# Editing a minibinder against a methyl-accepting transducer domain

The target is a methyl-accepting transducer domain-containing protein from the Patescibacteria group.

Target sequence: MLSKLAEEARDSLVSTVKGADDVLDALRGAVKGQVTGALKDVADVATTGLDSVVDVVSGAVSGAGEIGASVVSVAKNSVMAAVNAVSDAGGNVLTAVRKAAHGAVSGAADTGTDLGEVAVSAVEGAMEVAGKVGAGTTDVVRESVVGVIRAADDIGSEAGSVVRKALLSAAALPHDVIEAAVKGVEKEEK

Starting binder: STPEEGALRLVEMFIRLTRARIRVVERRIRERPSESDRAELRMQRAPLRRLERVERRLRRAIA

Here is the predicted structure of the unmutated complex.
């Protein structure tokens, strides 16, 4: 008979292989639809419409936390979907990256999830969508780092420290670009 | 809760959000028909159908 841990590991594996793909695909479409609808409601996509990016991403991530779903996975996929929607609408992609990354961390503030993991996942999502929206990886990393750090600093100094440390130590991220972006944010804040 | 149960609740949240947006767009079309709103309605229905399929699969997996 399988132990409780073995049963949970098996169930997690099944979810990762099939259920997670189906859920993530559906969520990407839904987030894109919400951002697209919000952008259509405003006269100026470059300014007013892009505030909706923060709200939609924050709402998705906060909602995931409230219902016990994967905050980290929702953060990554919501950033990708929101940036894609802004690109399709002809909006400013780099501003969308910064605002979506900001929304991901802001939405996670009260979820109990490690904000460093959320920030890293948001930057990864931005990098993954960069090619699709015709943006350079360096620019996308810089803007997403700005977004996650500003959101974390708005939460508090400990959150800001946690996010900076996670970004600088993340093996999946291009360290030189991340380090330059983190230092650039600190220089601007002084 | 299990990963499947968490996923189901998140999918249900987005179903509610998408249905609410569709109702807004449908109301606008009734008040003042426009191709822009009809195009959005078509675009919103595909994500809703995908969410509903995923919802059914998750409910079967949990049962």
């Amino acid at each position: 008979m399988l132990s409780k841990l073995a049963e949970e590991a098996r169930d997690s594996l099944v979810s990762t292989v099939k259920g997670a793909d189906d859920v993530l695909d559906a969520l990407r479409g839904a987030v894109k639809g919400q951002v697209t609808g919000a952008l259509k409601d405003v006269a100026d996509v470059a300014t007013t419409g892009l505030d909706s990016v923060v709200d939609v991403v924050s709402g998705a991530v906060s909602g995931a936390g409230e219902i016990g779903a994967s905050v980290v996975s929702v953060a990554k996929n919501s950033v990708m979907a929101a940036v894609n929607a802004v690109s399709d609408a002809g909006g400013n992609v780099l501003t969308a990256v910064r605002k979506a990354a900001h929304g991901a961390v802001s939405g996670a503030a009260d979820t109990g999830t490690d904000l460093g993991e959320v920030a890293v996942s948001a930057v990864e999502g931005a990098m993954e969508v960069a090619g699709k929206v015709g943006a350079g990886t360096t620019d996308v990393v810089r803007e997403s780092v700005v977004g996650v750090i500003r959101a974390a600093d708005d939460i508090g100094s400990e959150a800001g420290s946690v996010v900076r440390k996670a970004l600088l130590s993340a093996a999946a991220l291009p360290h030189d670009v991340i380090e330059a972006a983190v230092k650039g944010v600190e220089k601007e804040e002084k | 809760s299990t990963p499947e149960e968490g996923a189901l609740r998140l999918v249900e949240m987005f179903i509610r959000l998408t249905r609410a947006r569709i109702r807004v767009v449908e109301r606008r079309i009734r008040e003042r028909p426009s191709e822009s709103d009809r195009a959005e309605l078509r675009m919103q229905r595909a994500p809703l159908r995908r969410l509903e399929r995923v919802e059914r699969r998750l409910r079967r997996a949990i049962a």

Every structure here is a computed model of the two proteins together, and every outcome is a prediction rather than a measurement.

## 1. What does D37Q do?

D37Q makes the design less likely to bind, by the model. The edit replaces a negative charge in the binder's second helix with a longer, neutral amide. Neither version can be placed reliably on the target, so contacts cannot explain the difference. The starting design remains the parent, the best design so far and the base for further edits.

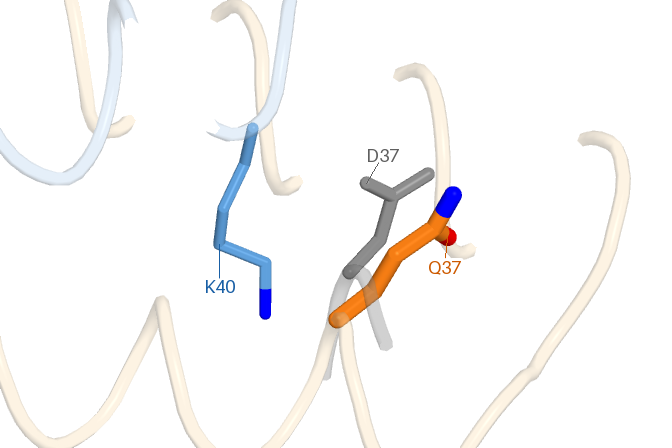
D37Q is shown with target K40, with the old side chain in gray, the new one in orange and the target in blue. The close-ups each come from a single predicted structure, whose polar contacts are dashed; only those that persist from model to model count as bonds in the text.

## 2. How does P47N fare?

With P47N, predicted binding is stronger. The binder now takes up a defined position, with N47 resting against target G29 and hydrogen bonding to its backbone. Glycine leaves its backbone accessible, which suits a small polar partner. Removing proline may also steady the second helix. This design becomes the parent.

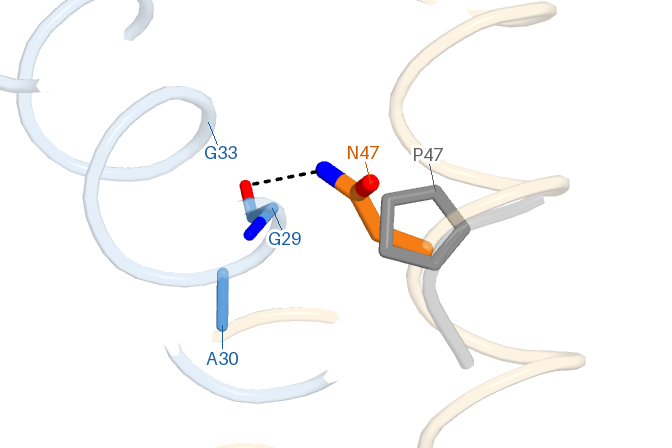
P47N is shown with target G29, A30 and G33.

## 3. What comes of L10P/E40D?

L10P/E40D is predicted to be deleterious. In the parent, binder L10 lies against target L27 and G63, while binder E40 forms a salt bridge with target K40. The variant has no reliable docking position. Proline could disturb the first helix, and the shorter aspartate could struggle to reach the lysine, but their effects cannot be separated. Neither edit is kept.

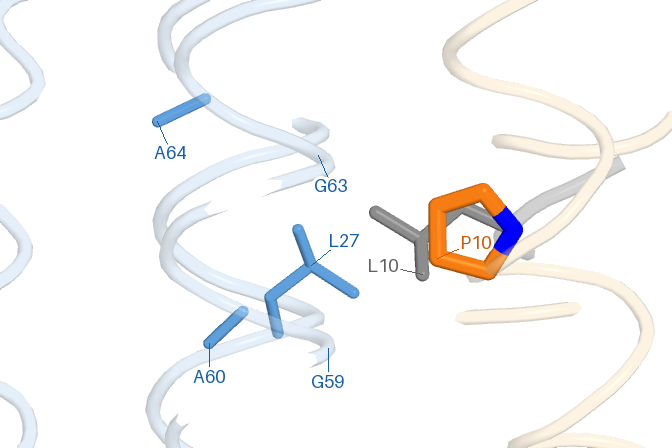
L10P is shown with target L27, A60, G63 and their neighbors.

## 4. Does R9L/L17Y change the picture?

R9L/L17Y is predicted to be neutral, so the parent stays. Binder R9 only grazes target E66, and L9 has no consistent partner. Y17 sits against target Q34, as the leucine does. Elsewhere, binder R21 gains a hydrogen bond to the backbone of target G37 and no longer crowds the similarly charged target K40, which now hydrogen bonds to binder S36. These attractive-looking shifts bring no net gain.

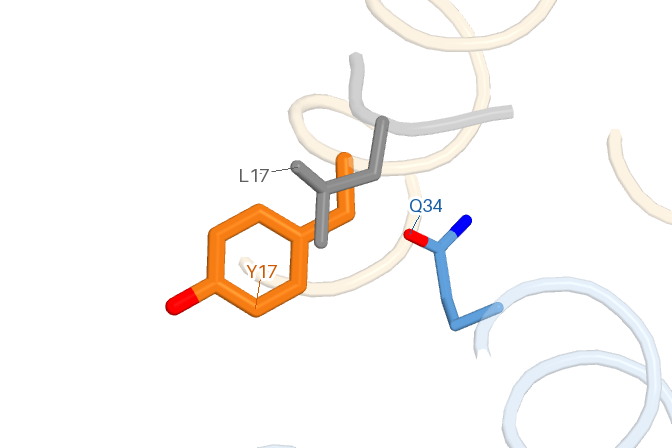
L17Y is shown with target Q34.

## 5. What happens with N47F?

Predicted binding is much weaker with N47F. The parent's asparagine hydrogen bonds to the backbone of target G29, which a phenylalanine side chain cannot do, and the variant no longer docks convincingly. The ring is probably also too bulky for such a close approach to the target helix. N47 stays.

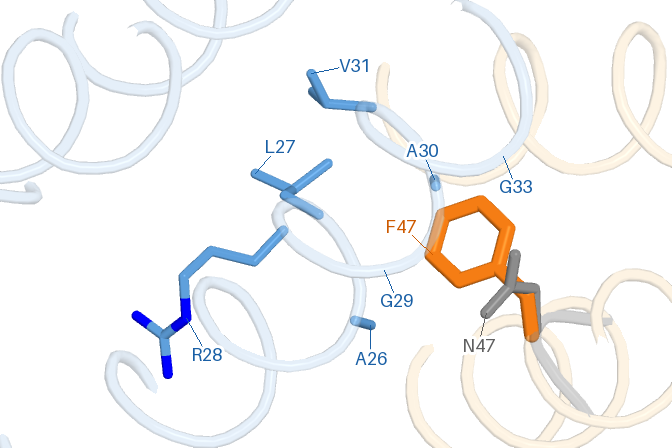
N47F is laid onto the parent's pose, with target residues including A26, G29, A30 and G33.

## 6. How does the binder respond to L17P?

L17P is predicted to be beneficial and is carried forward. Leucine rests against target Q34, whereas proline only brushes it. The contacts do not explain this gain, and proline usually destabilizes the middle of a helix. A subtle change in the shape of the first helix is one possibility.

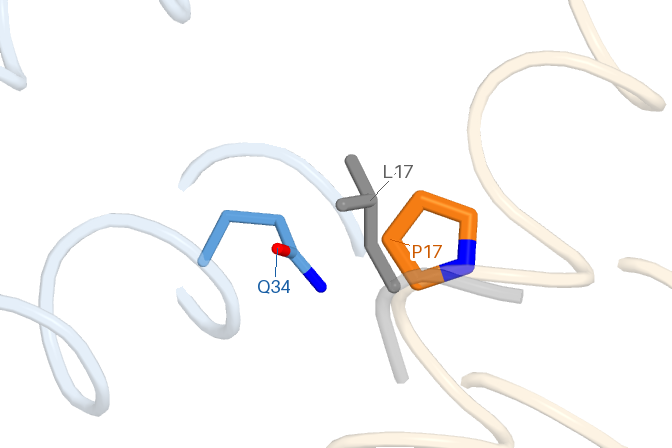
L17P is shown with target Q34.

## 7. What is the effect of R50F?

R50F leaves predicted binding about the same. The arginine contacts target A26, while the ring spreads across target D22, D25 and A26. Binder L10 also picks up target A69, but binder L51 loses touch with target A30. The gains and losses may offset each other, and the parent keeps R50.

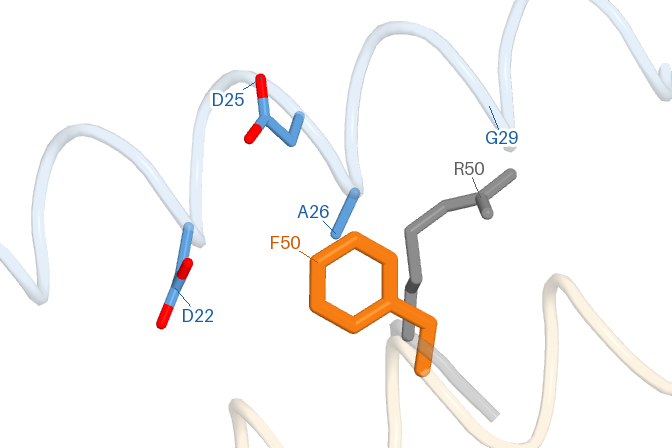
R50F is shown with target D22, D25, A26 and G29.

## 8. Where does P17Y lead?

By the model, P17Y makes the binder less likely to bind. Proline and tyrosine both just skim target Q34, so the larger side chain adds no real contact. The result agrees with trials 4 and 6 in favoring proline, though the contacts again offer no reason. P17 stays.

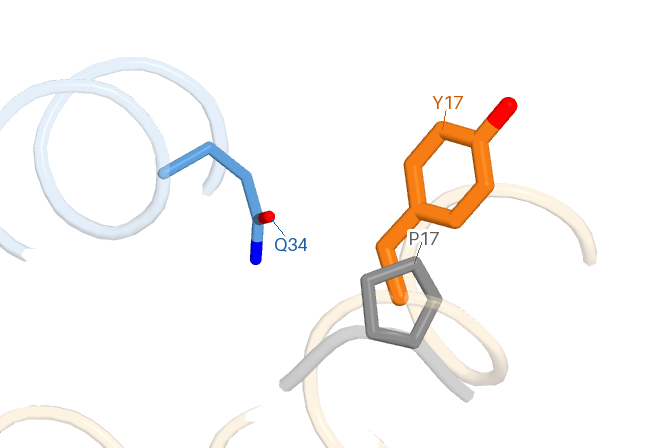
P17Y is shown with target Q34.

## 9. What about P17T/L51F?

P17T/L51F is predicted to be strongly deleterious. In the parent, P17 grazes target Q34 and L51 sits against target A30, but the variant has no dependable placement. A rigid ring may crowd the spot beside that small alanine, and losing the proline may matter too. Neither edit can be blamed alone, and both are dropped.

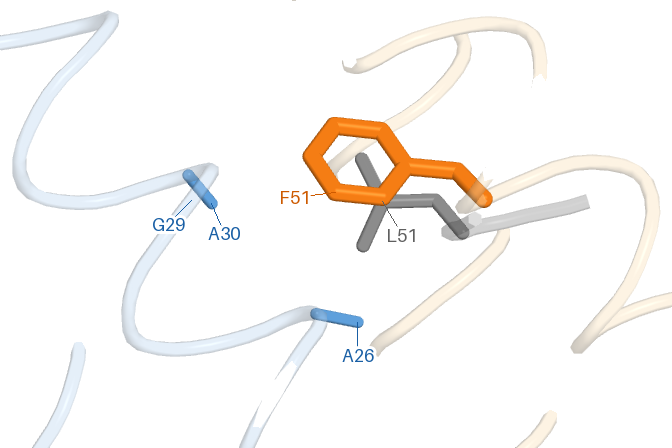
L51F is shown with target A26, G29 and A30.

## 10. How does P17N/R28Y compare?

Predicted binding is weaker with P17N/R28Y. Like proline, N17 makes only glancing contact with target Q34. Binder R28 forms a salt bridge with target D41, and tyrosine replaces it with a hydrogen bond. Giving up the charge attraction is a plausible cost, although the loss of P17 could also account for the result. The parent is unchanged.

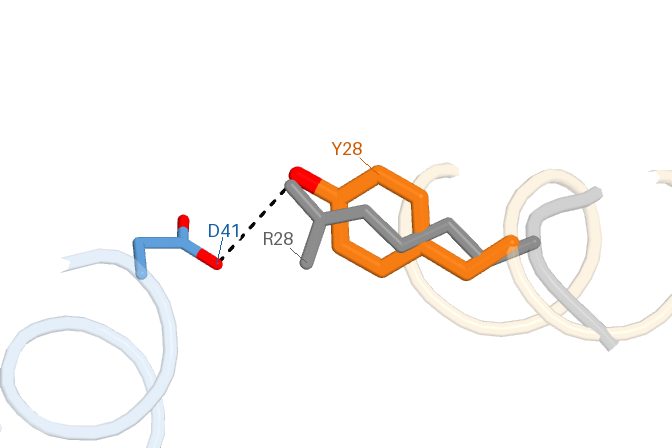
R28Y is shown with target D41, with the parent laid onto the new pose.

## 11. What does R21V/D37G do?

R21V/D37G leaves the design far less likely to bind, by the model, and is discarded. Binder R21 lies against target G37 and pairs with target D41, despite sitting near the positive target K40. Binder D37 forms a salt bridge with that lysine. The variant lacks both charged side chains and cannot be placed reliably, which suggests that this network helps position the binder. Glycine may also loosen the second helix.

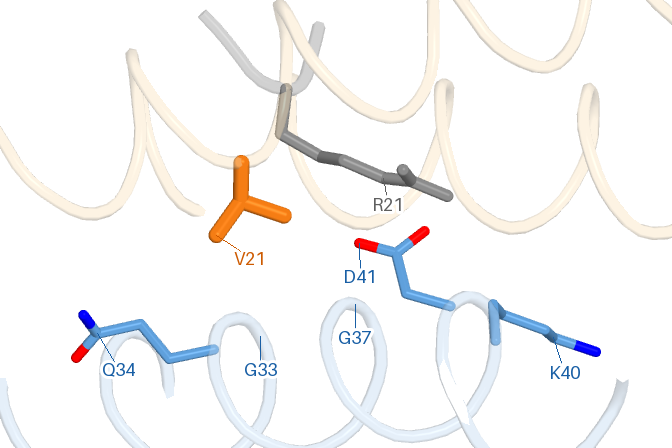
R21V is shown with target G33, Q34, G37, K40 and D41.

## 12. How does F14I/T18S turn out?

Predicted binding becomes much weaker with F14I/T18S. Binder F14 covers target L27, A30, V31 and Q34, while binder T18 hardly reaches Q34. The variant finds no settled position. Isoleucine probably cannot cover this largely hydrophobic patch as the ring does, though a contribution from T18S cannot be excluded. The parent keeps both residues.

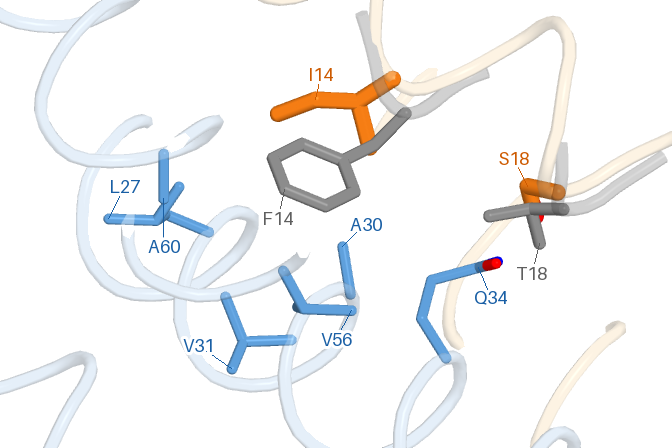
F14I/T18S is shown with target L27, A30, V31, Q34, V56 and A60.

## 13. Does L10M make a difference?

L10M is predicted to be neutral. Leucine contacts target A60 and G63 in this parent, whereas methionine reaches target A69 and V74. One set of nonpolar contacts seems to substitute for another, suggesting some freedom in how a hydrophobic side chain fits here. L10 is retained.

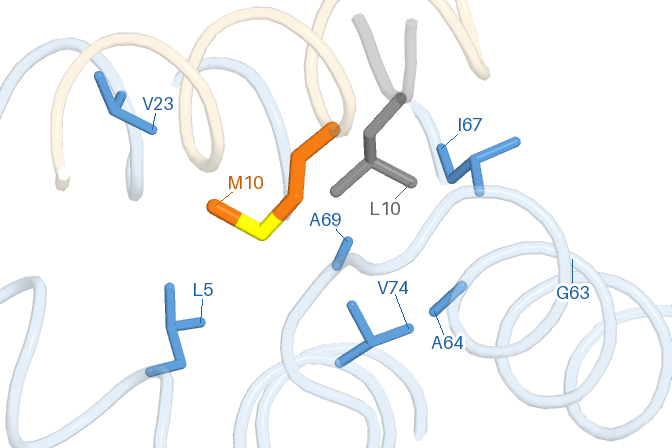
L10M is shown with target residues including G63, I67, A69 and V74.

## 14. What follows from G6R/V11I?

G6R/V11I makes the design more likely to bind, by the model. Binder G6 only brushes target G63, E66 and I67, while R6 settles against target G68 in a loop. Binder V11 has no lasting contact, but the slightly larger I11 reaches target V23. Either new contact could help, as could replacing glycine with a better helix former. The pair enters the parent together.

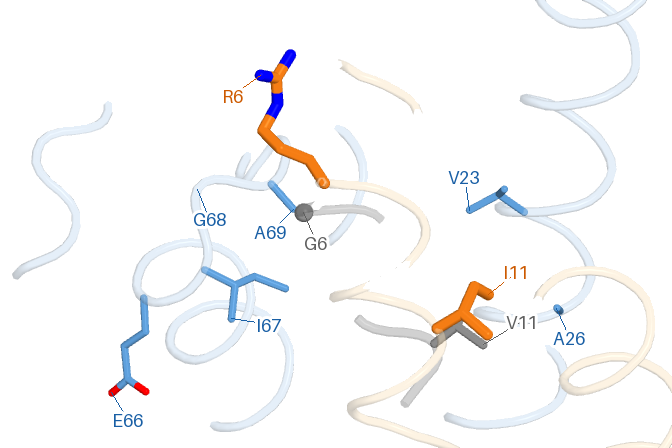
G6R/V11I is shown with target V23, A26 and E66 through A69.

## 15. What happens with M13E/D37S?

M13E/D37S is predicted to be highly deleterious. The parent's M13 lies against target G63, and its D37 pairs with target K40. With both replaced, the binder has no well-defined position. Glutamate would bring a charge onto a nonpolar surface, and serine cannot preserve the salt bridge, so either could be responsible. Neither is adopted.

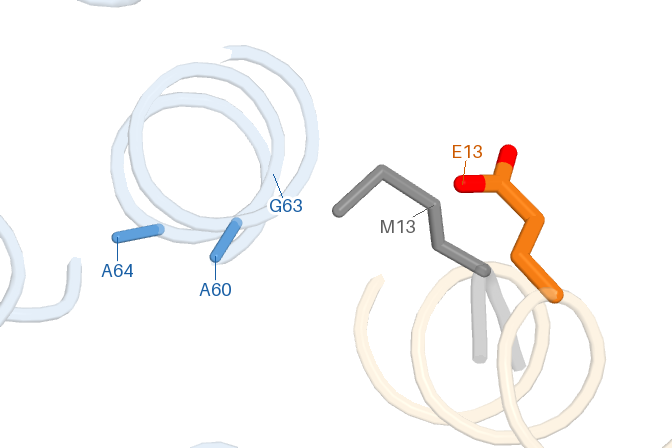
M13E is shown with target A60, G63 and A64.

## 16. How does R50F/R57S fare?

Predicted binding is stronger with R50F/R57S, and this design becomes the parent. F50 again extends the contact from target A26 to D22 and D25. S57 gives up the arginine's salt bridge with target D22 and finds no regular partner, while binder M13 gains contact with target A60.

R50F alone is predicted to be neutral in trial 7, so removing R57 may let the ring sit better near target D22. However, the parent has also changed since then, and R57S is never tested alone.

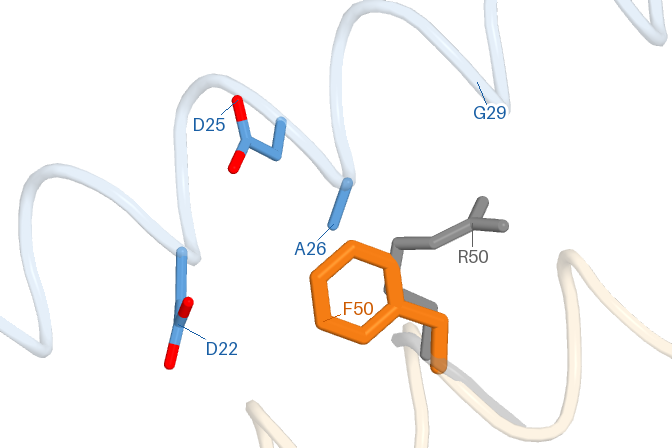
R50F is shown with target D22, D25, A26 and G29.

## 17. What is the effect of R6F?

With R6F, the design is far less likely to bind, by the model. Both side chains lie against target G68, but in this parent the arginine also hydrogen bonds to that residue's backbone. The ring keeps the contact and loses the bond, suggesting that this loop favors a hydrogen bond donor over bulk alone. R6 stays.

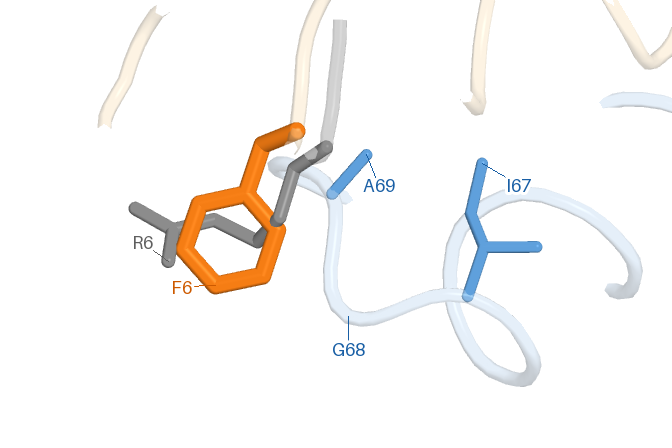
R6F is shown with target I67, G68 and A69.

## The resulting design

The best design overall comes from trial 16 and carries G6R/V11I/L17P/P47N/R50F/R57S. Its predicted binding is much stronger than that of the starting design, and its interface is modeled with confidence.

Final binder: STPEERALRLIEMFIRPTRARIRVVERRIRERPSESDRAELRMQRANLRFLERVERSLRRAIA

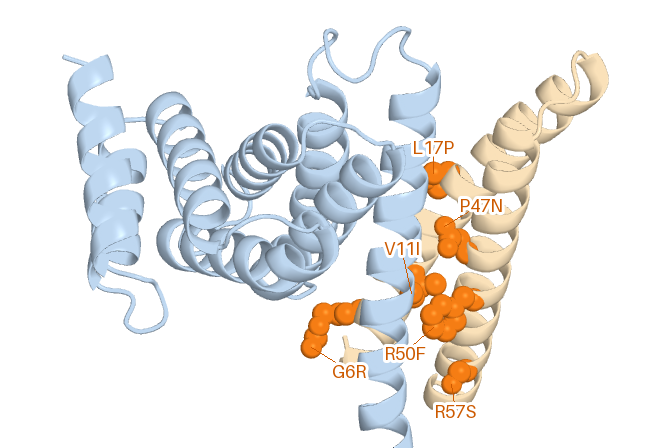
The whole final complex is shown with the target in pale blue, the binder in pale orange and the side chains that differ from the start as orange spheres.

## What this target wants from a binder

The predictions favor a hydrophobic center. On the binder's first helix, an aromatic F14 covers target L27, A30, V31 and A60, flanked by the nonpolar L10, I11 and M13. On the second helix, F50, L51 and V54 follow the target surface from D22 to A30.

Where target glycines leave the backbone open, the models favor hydrogen bond donors: a compact asparagine at binder position 47 for target G29, and a long arginine at position 6 for target G68. These choices have clear support from single edits, since phenylalanine at either position sharply weakens predicted binding. Binder Q44 and R21 make similar bonds to target G33 and G37.

At the charged end of the site, the favored design sets binder D37 and E40 against target K40, and binder R21 and R28 against target D41. Most of the evidence here comes from paired edits, so each residue's share is uncertain. The salt bridge from binder R57 to target D22, by contrast, appears dispensable alongside F50.

The predictions argue against stripping charges from the network around target K40 and D41. More tentatively, they disfavor shrinking binder F14, enlarging L51 or putting a charge at position 13. Proline is favored at binder position 17 for reasons the contacts leave open, but the designs with proline at 10 or 47 fare worse, so that preference should not be extended along the helices.